# Editing a minibinder against ferredoxin

The target is a ferredoxin from the Patescibacteria group.

Target sequence: MAKSKVITGETVELKIEIDQETCIGCGTCSVIAPDSFELDKNFKSCLKSPIKDNKKTILEAAQSCAVDAIKVIDNRSGKQLWPES

Starting binder: SREEKQAIFRNLFKKFNKEKREAVRNPKTDVDALKKKVRKEVKKDFKGPNADEVADAFADNIDAQVEAYKKGKKDAGEAGKAFVDFMKSVLDN

Predicted complex (target, then binder):
């Protein structure tokens, strides 16, 4: 069977990873950052191309995920901004 | 404006992120109390003509998350899509 699917995308400032296995499809990320996130045909979070919301908005969208399916990494430093370690 | 509405919704999600996480992950949480609090805060912050419907959408979305998690982190499915579609229509109008 298919393994968990991780969706990845980048802006100049950020790397974004979505673990679709973990995602429960609540849609809050797409409401908070509608120019960056959408739900796919399987009702899982995925990234738009291009990703147009700013860093603060994307981070808030990731923080809204009750199951922490969305990881946000600072592209410059490589530091994981969310979830916090 | 769309930007003003988005800022209100972002702030509302931020207010409840912690309580929502607890409600989703802990089956003993009083979800109805959280939903009532959420409805009140939505109506306080969002003054559009559809404020009642927006408040209901936020509360219903919490229910959908609780149910999806209870079923072993299965997806909220059409409930999540309905929430997104409704909230986007509010943003775009």
């Amino acid at each position: 069977m298919a393994k968990s699917k991780v969706i990845t995308g980048e802006t100049v400032e950020l790397k974004i990873e979505i673990d679709q296995e973990t995602c429960i499809g609540c849609g809050t990320c797409s409401v908070i950052a509608p120019d960056s996130f959408e739900l796919d045909k399987n009702f899982k979070s995925c990234l738009k191309s291009p990703i147009k919301d700013n860093k603060k908005t994307i981070l808030e969208a990731a923080q809204s995920c009750a199951v922490d399916a969305i990881k946000v990494i600072d592209n410059r430093s490589g530091k994981q901004l969310w979830p916090e370690s | 404006s769309r930007e003003e509405k988005q800022a209100i919704f972002r702030n509302l999600f931020k207010k409840f992120n912690k309580e929502k996480r607890e409600a989703v992950r802990n089956p003993k949480t009083d979800v109805d109390a959280l939903k009532k609090k959420v409805r009140k805060e939505v109506k306080k912050d969002f003054k559009g003509p559809n404020a009642d419907e927006v408040a209901d959408a936020f509360a219903d979305n919490i229910d959908a998350q609780v149910e999806a998690y209870k079923k072993g982190k299965k997806d909220a499915g059409e409930a999540g899509k309905a929430f997104v579609d409704f909230m986007k229509s509010v943003l775009d109008n």

All structures here are computed, so every effect on binding is a prediction rather than a measurement.

## Round 1: D75→T

The loop edit D75→T leaves the binder about as likely to bind, by the model. Aspartate only grazes the target, whereas threonine packs against target F43 and hydrogen-bonds to its backbone. The added contacts bring no clear gain, and the starting design remains the baseline.

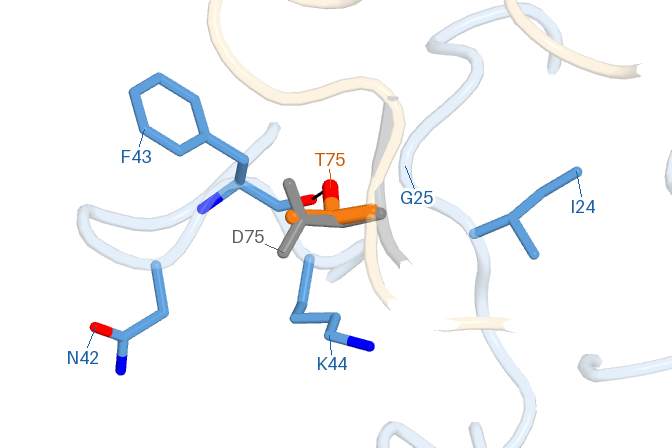
D75→T near target F43, with the old side chain gray, the new one orange and target residues blue. Only one of the repeated predictions is pictured each time, with dashes for its possible hydrogen bonds; the text follows the consensus of the predictions, so the two can differ.

## Round 2: R10→V

With R10→V in helix 1, the predicted chance of binding holds level. Valine keeps the packing on target I32 but gives up a hydrogen bond to T57 and a salt bridge to E60. Removing a positive charge near target K56 may offset those losses. The baseline stays.

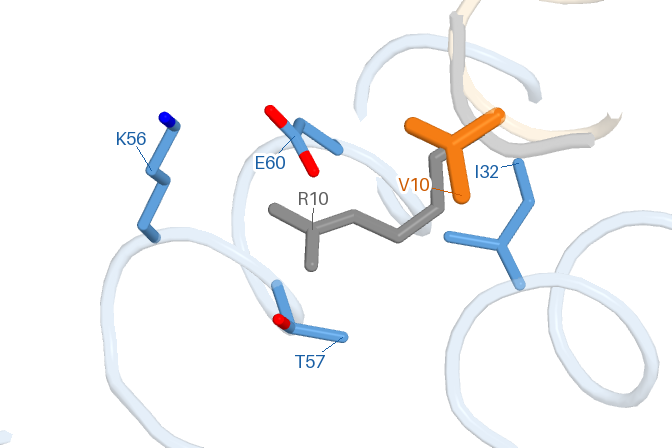
R10→V beside target I32, K56, T57 and E60.

## Round 3: N61→F, E78→Q, G80→F

These edits make binding far less likely, by the model, and are dropped. In helix 3, F61 packs on target C26 and T28 but cannot make asparagine's hydrogen bond to the C26 backbone. In helix 4, Q78 loses hold of target F43, and F80 puts a ring against target I24–C26, where glycine may have allowed a closer approach.

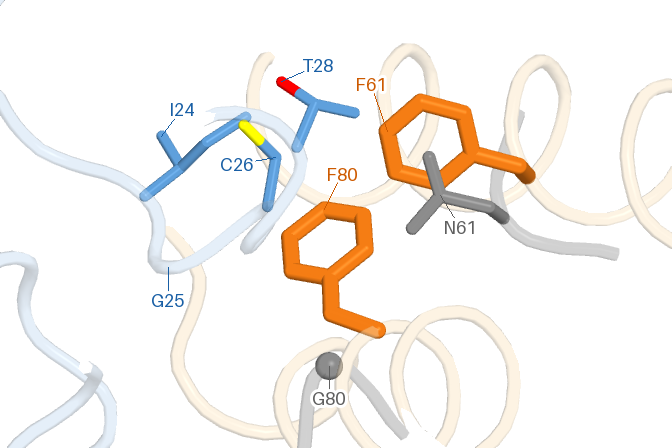
G80→F and N61→F against target I24, G25, C26 and T28.

## Round 4: Q65→L, E78→Q, M87→F

The model rates this variant less likely to bind, so the baseline stands. Helix 3's L65 keeps target I24 but loses C26, while Q78 and F87 retain their partners, target F43 and V31. Helix 1 also loses contacts with target S64 and A66, suggesting a shift that cannot be assigned to one edit.

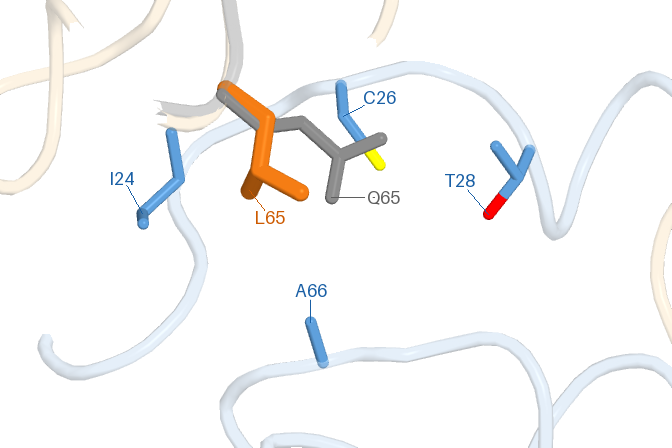
Q65→L near target I24 and C26.

## Round 5: A76→M, K81→Q, L91→M

Together these yield a design more likely to bind, by the model, and it becomes the baseline. In the loop, M76 keeps the backbone hydrogen bond to target I24 and adds packing on C26, plausibly helped by methionine's flexible, nonpolar reach. In helix 4, Q81 moves from target F43 to L39, and M91, like leucine, only brushes target V31. Their separate contributions are unknown.

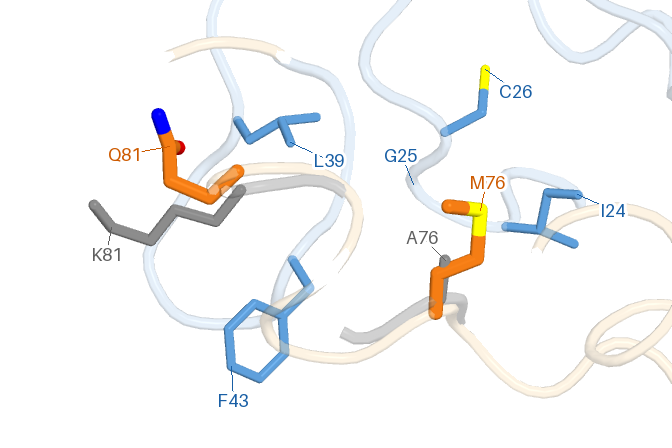
A76→M and K81→Q with target I24, C26, L39 and F43.

## Round 6: R25→K

Binding is predicted to be about equally likely after R25→K in helix 1, and the baseline is retained. Lysine loses arginine's hydrogen bond to the target A66 backbone and its salt bridge to D68, so these bonds appear dispensable here.

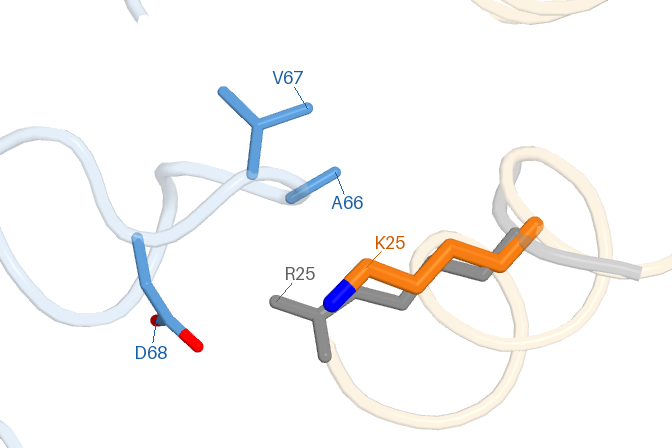
R25→K beside target A66, V67 and D68.

## Round 7: R10→V, T29→V, D75→T

This combination is more likely to bind, by the model, and is carried forward. V10 packs on target I32 and E60, away from any charge conflict with K56. T75 hydrogen-bonds to the backbones of target I24 and F43, and binder K88 gains a hydrogen bond to target S30. Loop position 29 makes no lasting contact before or after. R10→V and D75→T were each neutral on the starting design, so the gain may depend on the combination or the newer baseline.

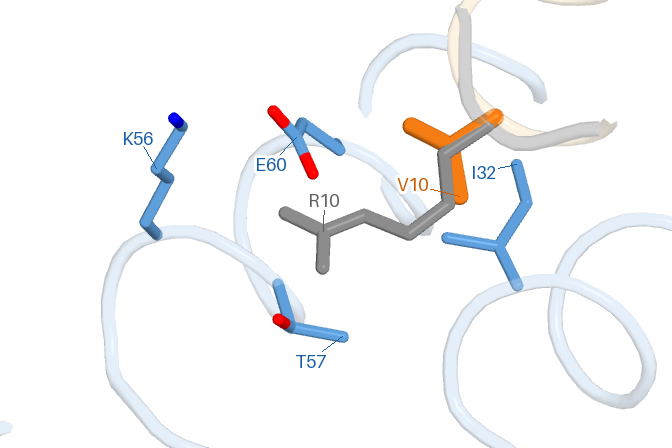
R10→V with target I32, K56, T57 and E60.

## Round 8: T75→Y

T75→Y lowers the modeled likelihood of binding and is set aside. Tyrosine packs along target N42–K44 and bonds to the N42 backbone, but forfeits threonine's bonds to I24 and F43. A compact hydroxyl-bearing side chain seems better placed to bridge those two segments.

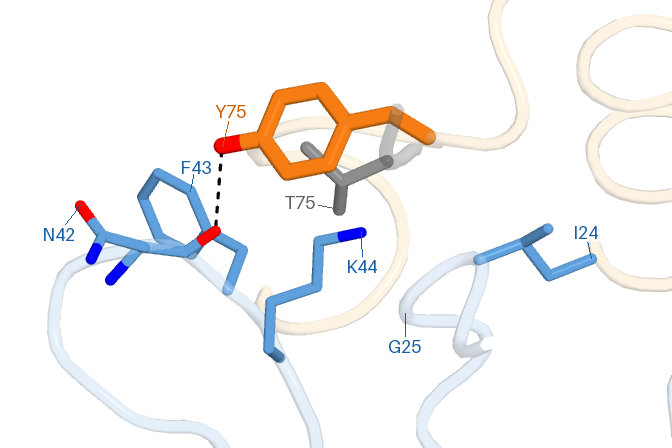
T75→Y among target I24, N42, F43 and K44.

## Round 9: K14→H, G80→V, V84→F

By the model, this variant is far less likely to bind, and the baseline holds. No reliable bound arrangement emerges, so the new contacts are unknown. Histidine may weaken helix 1's salt bridge to target E60, while the larger helix 4 residues could crowd target G25–G27 and S30.

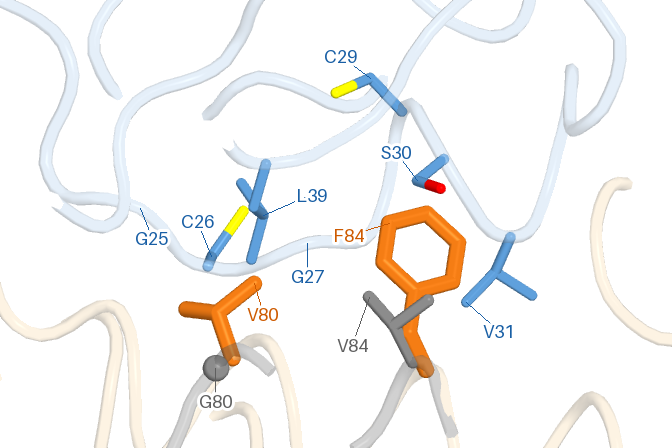
V84→F and G80→V laid onto the baseline's pose, near target G25–G27 and S30.

## Round 10: R21→K, R25→K, T75→Q

Binding becomes less likely in the model, and these edits are discarded. Helix 1's K21 keeps the salt bridge to target D68 but loses the backbone hydrogen bonds to Q63 and C65, which arginine's branched tip can make together. K25 again loses its bonds, and Q75 trades target I24 and F43 for N42 and K44. Since R25→K alone was tolerated, positions 21 and 75 are the likelier causes.

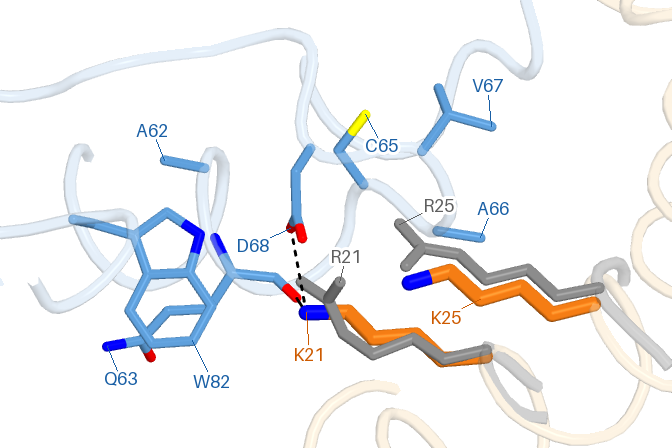
R21→K and R25→K near target Q63, C65, A66 and D68.

## Round 11: Q6→H

The binder with Q6→H in helix 1 is more likely to bind, by the model, and takes over as the baseline. Both side chains hydrogen-bond to the target I32 backbone, and binder M76 and Q81 each lose some packing. The contacts do not explain the gain.

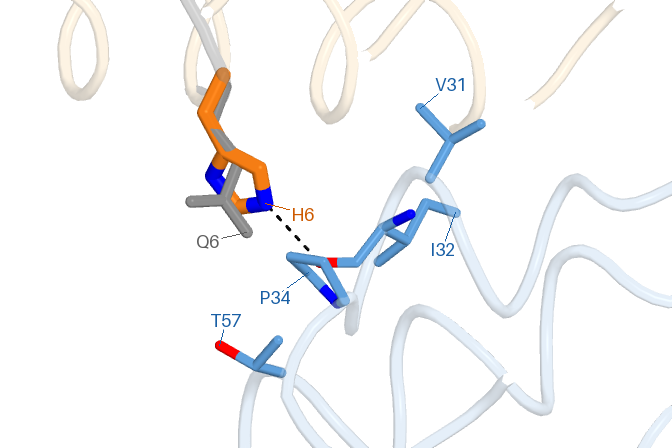
Q6→H beside target I32 and P34.

## Round 12: F83→T

The predicted chance of binding falls with F83→T in helix 4, so phenylalanine stays. Its ring packs on target V31, whereas threonine makes no stable contact, and binder T75 also loses both hydrogen bonds to the target. A large nonpolar group may both cover V31 and steady the surrounding fit.

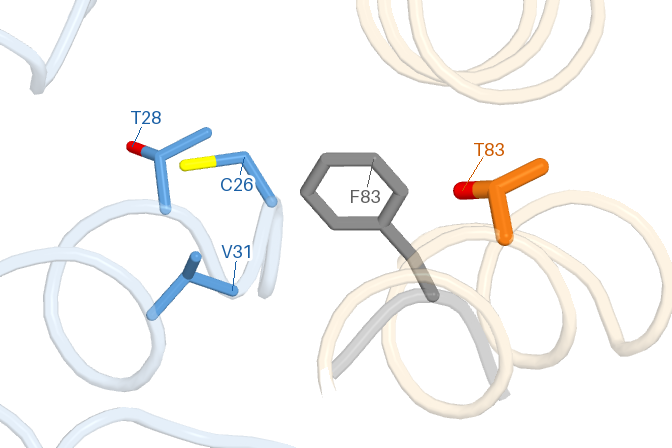
F83→T near target T28 and V31.

## Round 13: K14→L, N17→R, E53→Q

This set is less likely to bind, by the model, and is not kept. L14 touches target E60 but cannot pair with its charge. R17 packs on target Q63 while neighboring binder R21 loses its bonds to Q63 and C65, perhaps through crowding. Position 53 in helix 3 stays clear of the target.

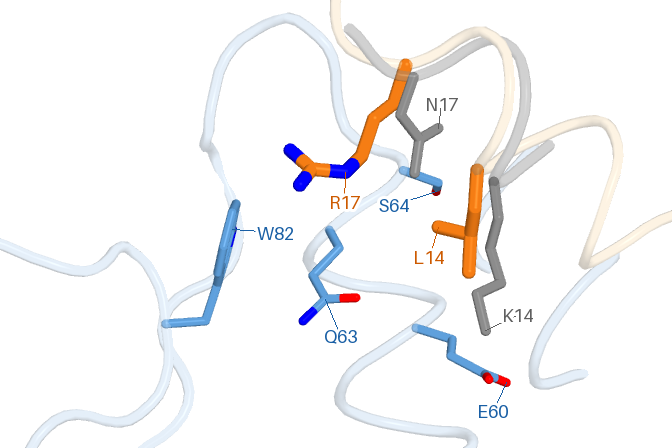
K14→L and N17→R beside target E60, Q63 and S64.

## Round 14: F13→Y, N61→F, M91→I

The model finds binding far less likely, leaving the baseline unchanged. In helix 1, Y13 keeps target T28 but loses V31 and I32, a nonpolar patch that may poorly accommodate a hydroxyl. F61 again sacrifices the hydrogen bond to target C26, and I91 remains peripheral. Both rounds containing N61→F fare badly, though neither isolates it.

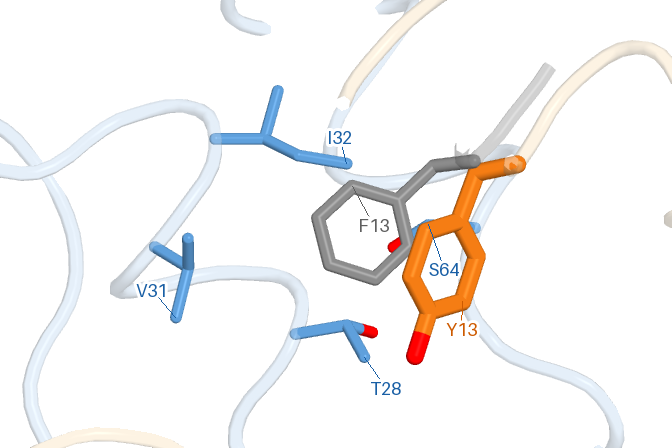
F13→Y against target T28, V31 and I32.

## Round 15: K14→R, E78→Y, V84→A

Modeled binding is about as likely as before, and the baseline is kept. R14 preserves the salt bridge to target E60, and Y78 still packs on target F43. A84 loosens the contact with target G27 and S30 at no evident net cost.

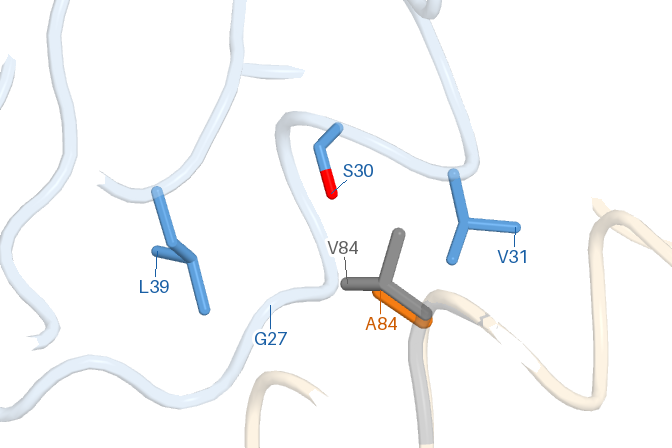
V84→A near target G27, S30 and V31.

## Round 16: R21→M, G80→S, F83→L

These edits leave the design far less likely to bind, by the model, and are not adopted. The model cannot place the binder with confidence. Methionine lacks R21's charge and hydrogen-bond donors, serine adds bulk near target G25–G27, and leucine may cover target V31 less well. Any of these could contribute.

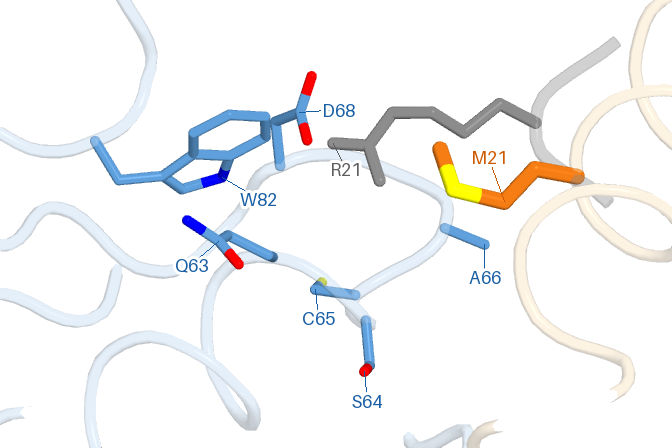
R21→M near target Q63, C65, A66 and D68.

## What the predictions favor

The best design comes from round 11 and carries Q6→H, R10→V, T29→V, D75→T, A76→M, K81→Q and L91→M. By the model, it is far more likely to bind than the starting design, and its interface is predicted with confidence.

Final binder: SREEKHAIFVNLFKKFNKEKREAVRNPKVDVDALKKKVRKEVKKDFKGPNADEVADAFADNIDAQVEAYKKGKKTMGEAGQAFVDFMKSVMDN

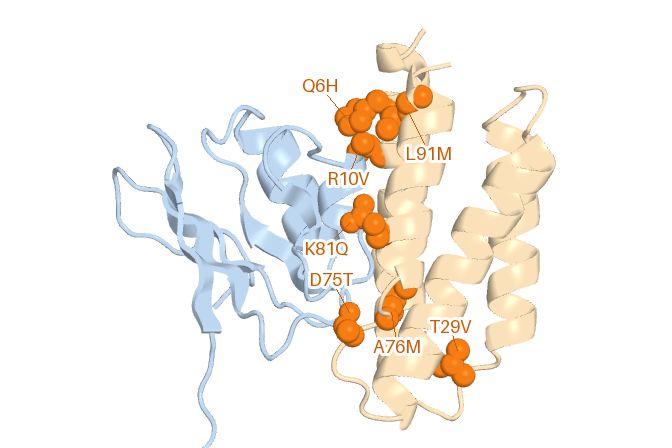
The final complex, with the target pale blue, the binder pale orange and changed side chains as orange spheres.

The predictions favor nonpolar cover for target T28, V31 and I32, supplied by binder V10, F13, F83 and M87, with H6 bonding to the target I32 backbone. Target E60 appears to suit lysine or arginine at binder position 14. Arginine at binder 21 pairs with target D68 while bonding to the Q63 and C65 backbones; position 25 also tolerates lysine.

Around target I24–C26 and F43, the favored design combines hydrogen bonds to the backbone from binder N61, T75 and M76 with packing from Q65 and M76. The predictions argue against tyrosine at binder 75 and threonine at 83. More tentatively, because these changes came only in groups, they discourage replacing binder G80, placing phenylalanine at 61 or 84, adding a hydroxyl to F13, or removing the positive charge at 14 or 21.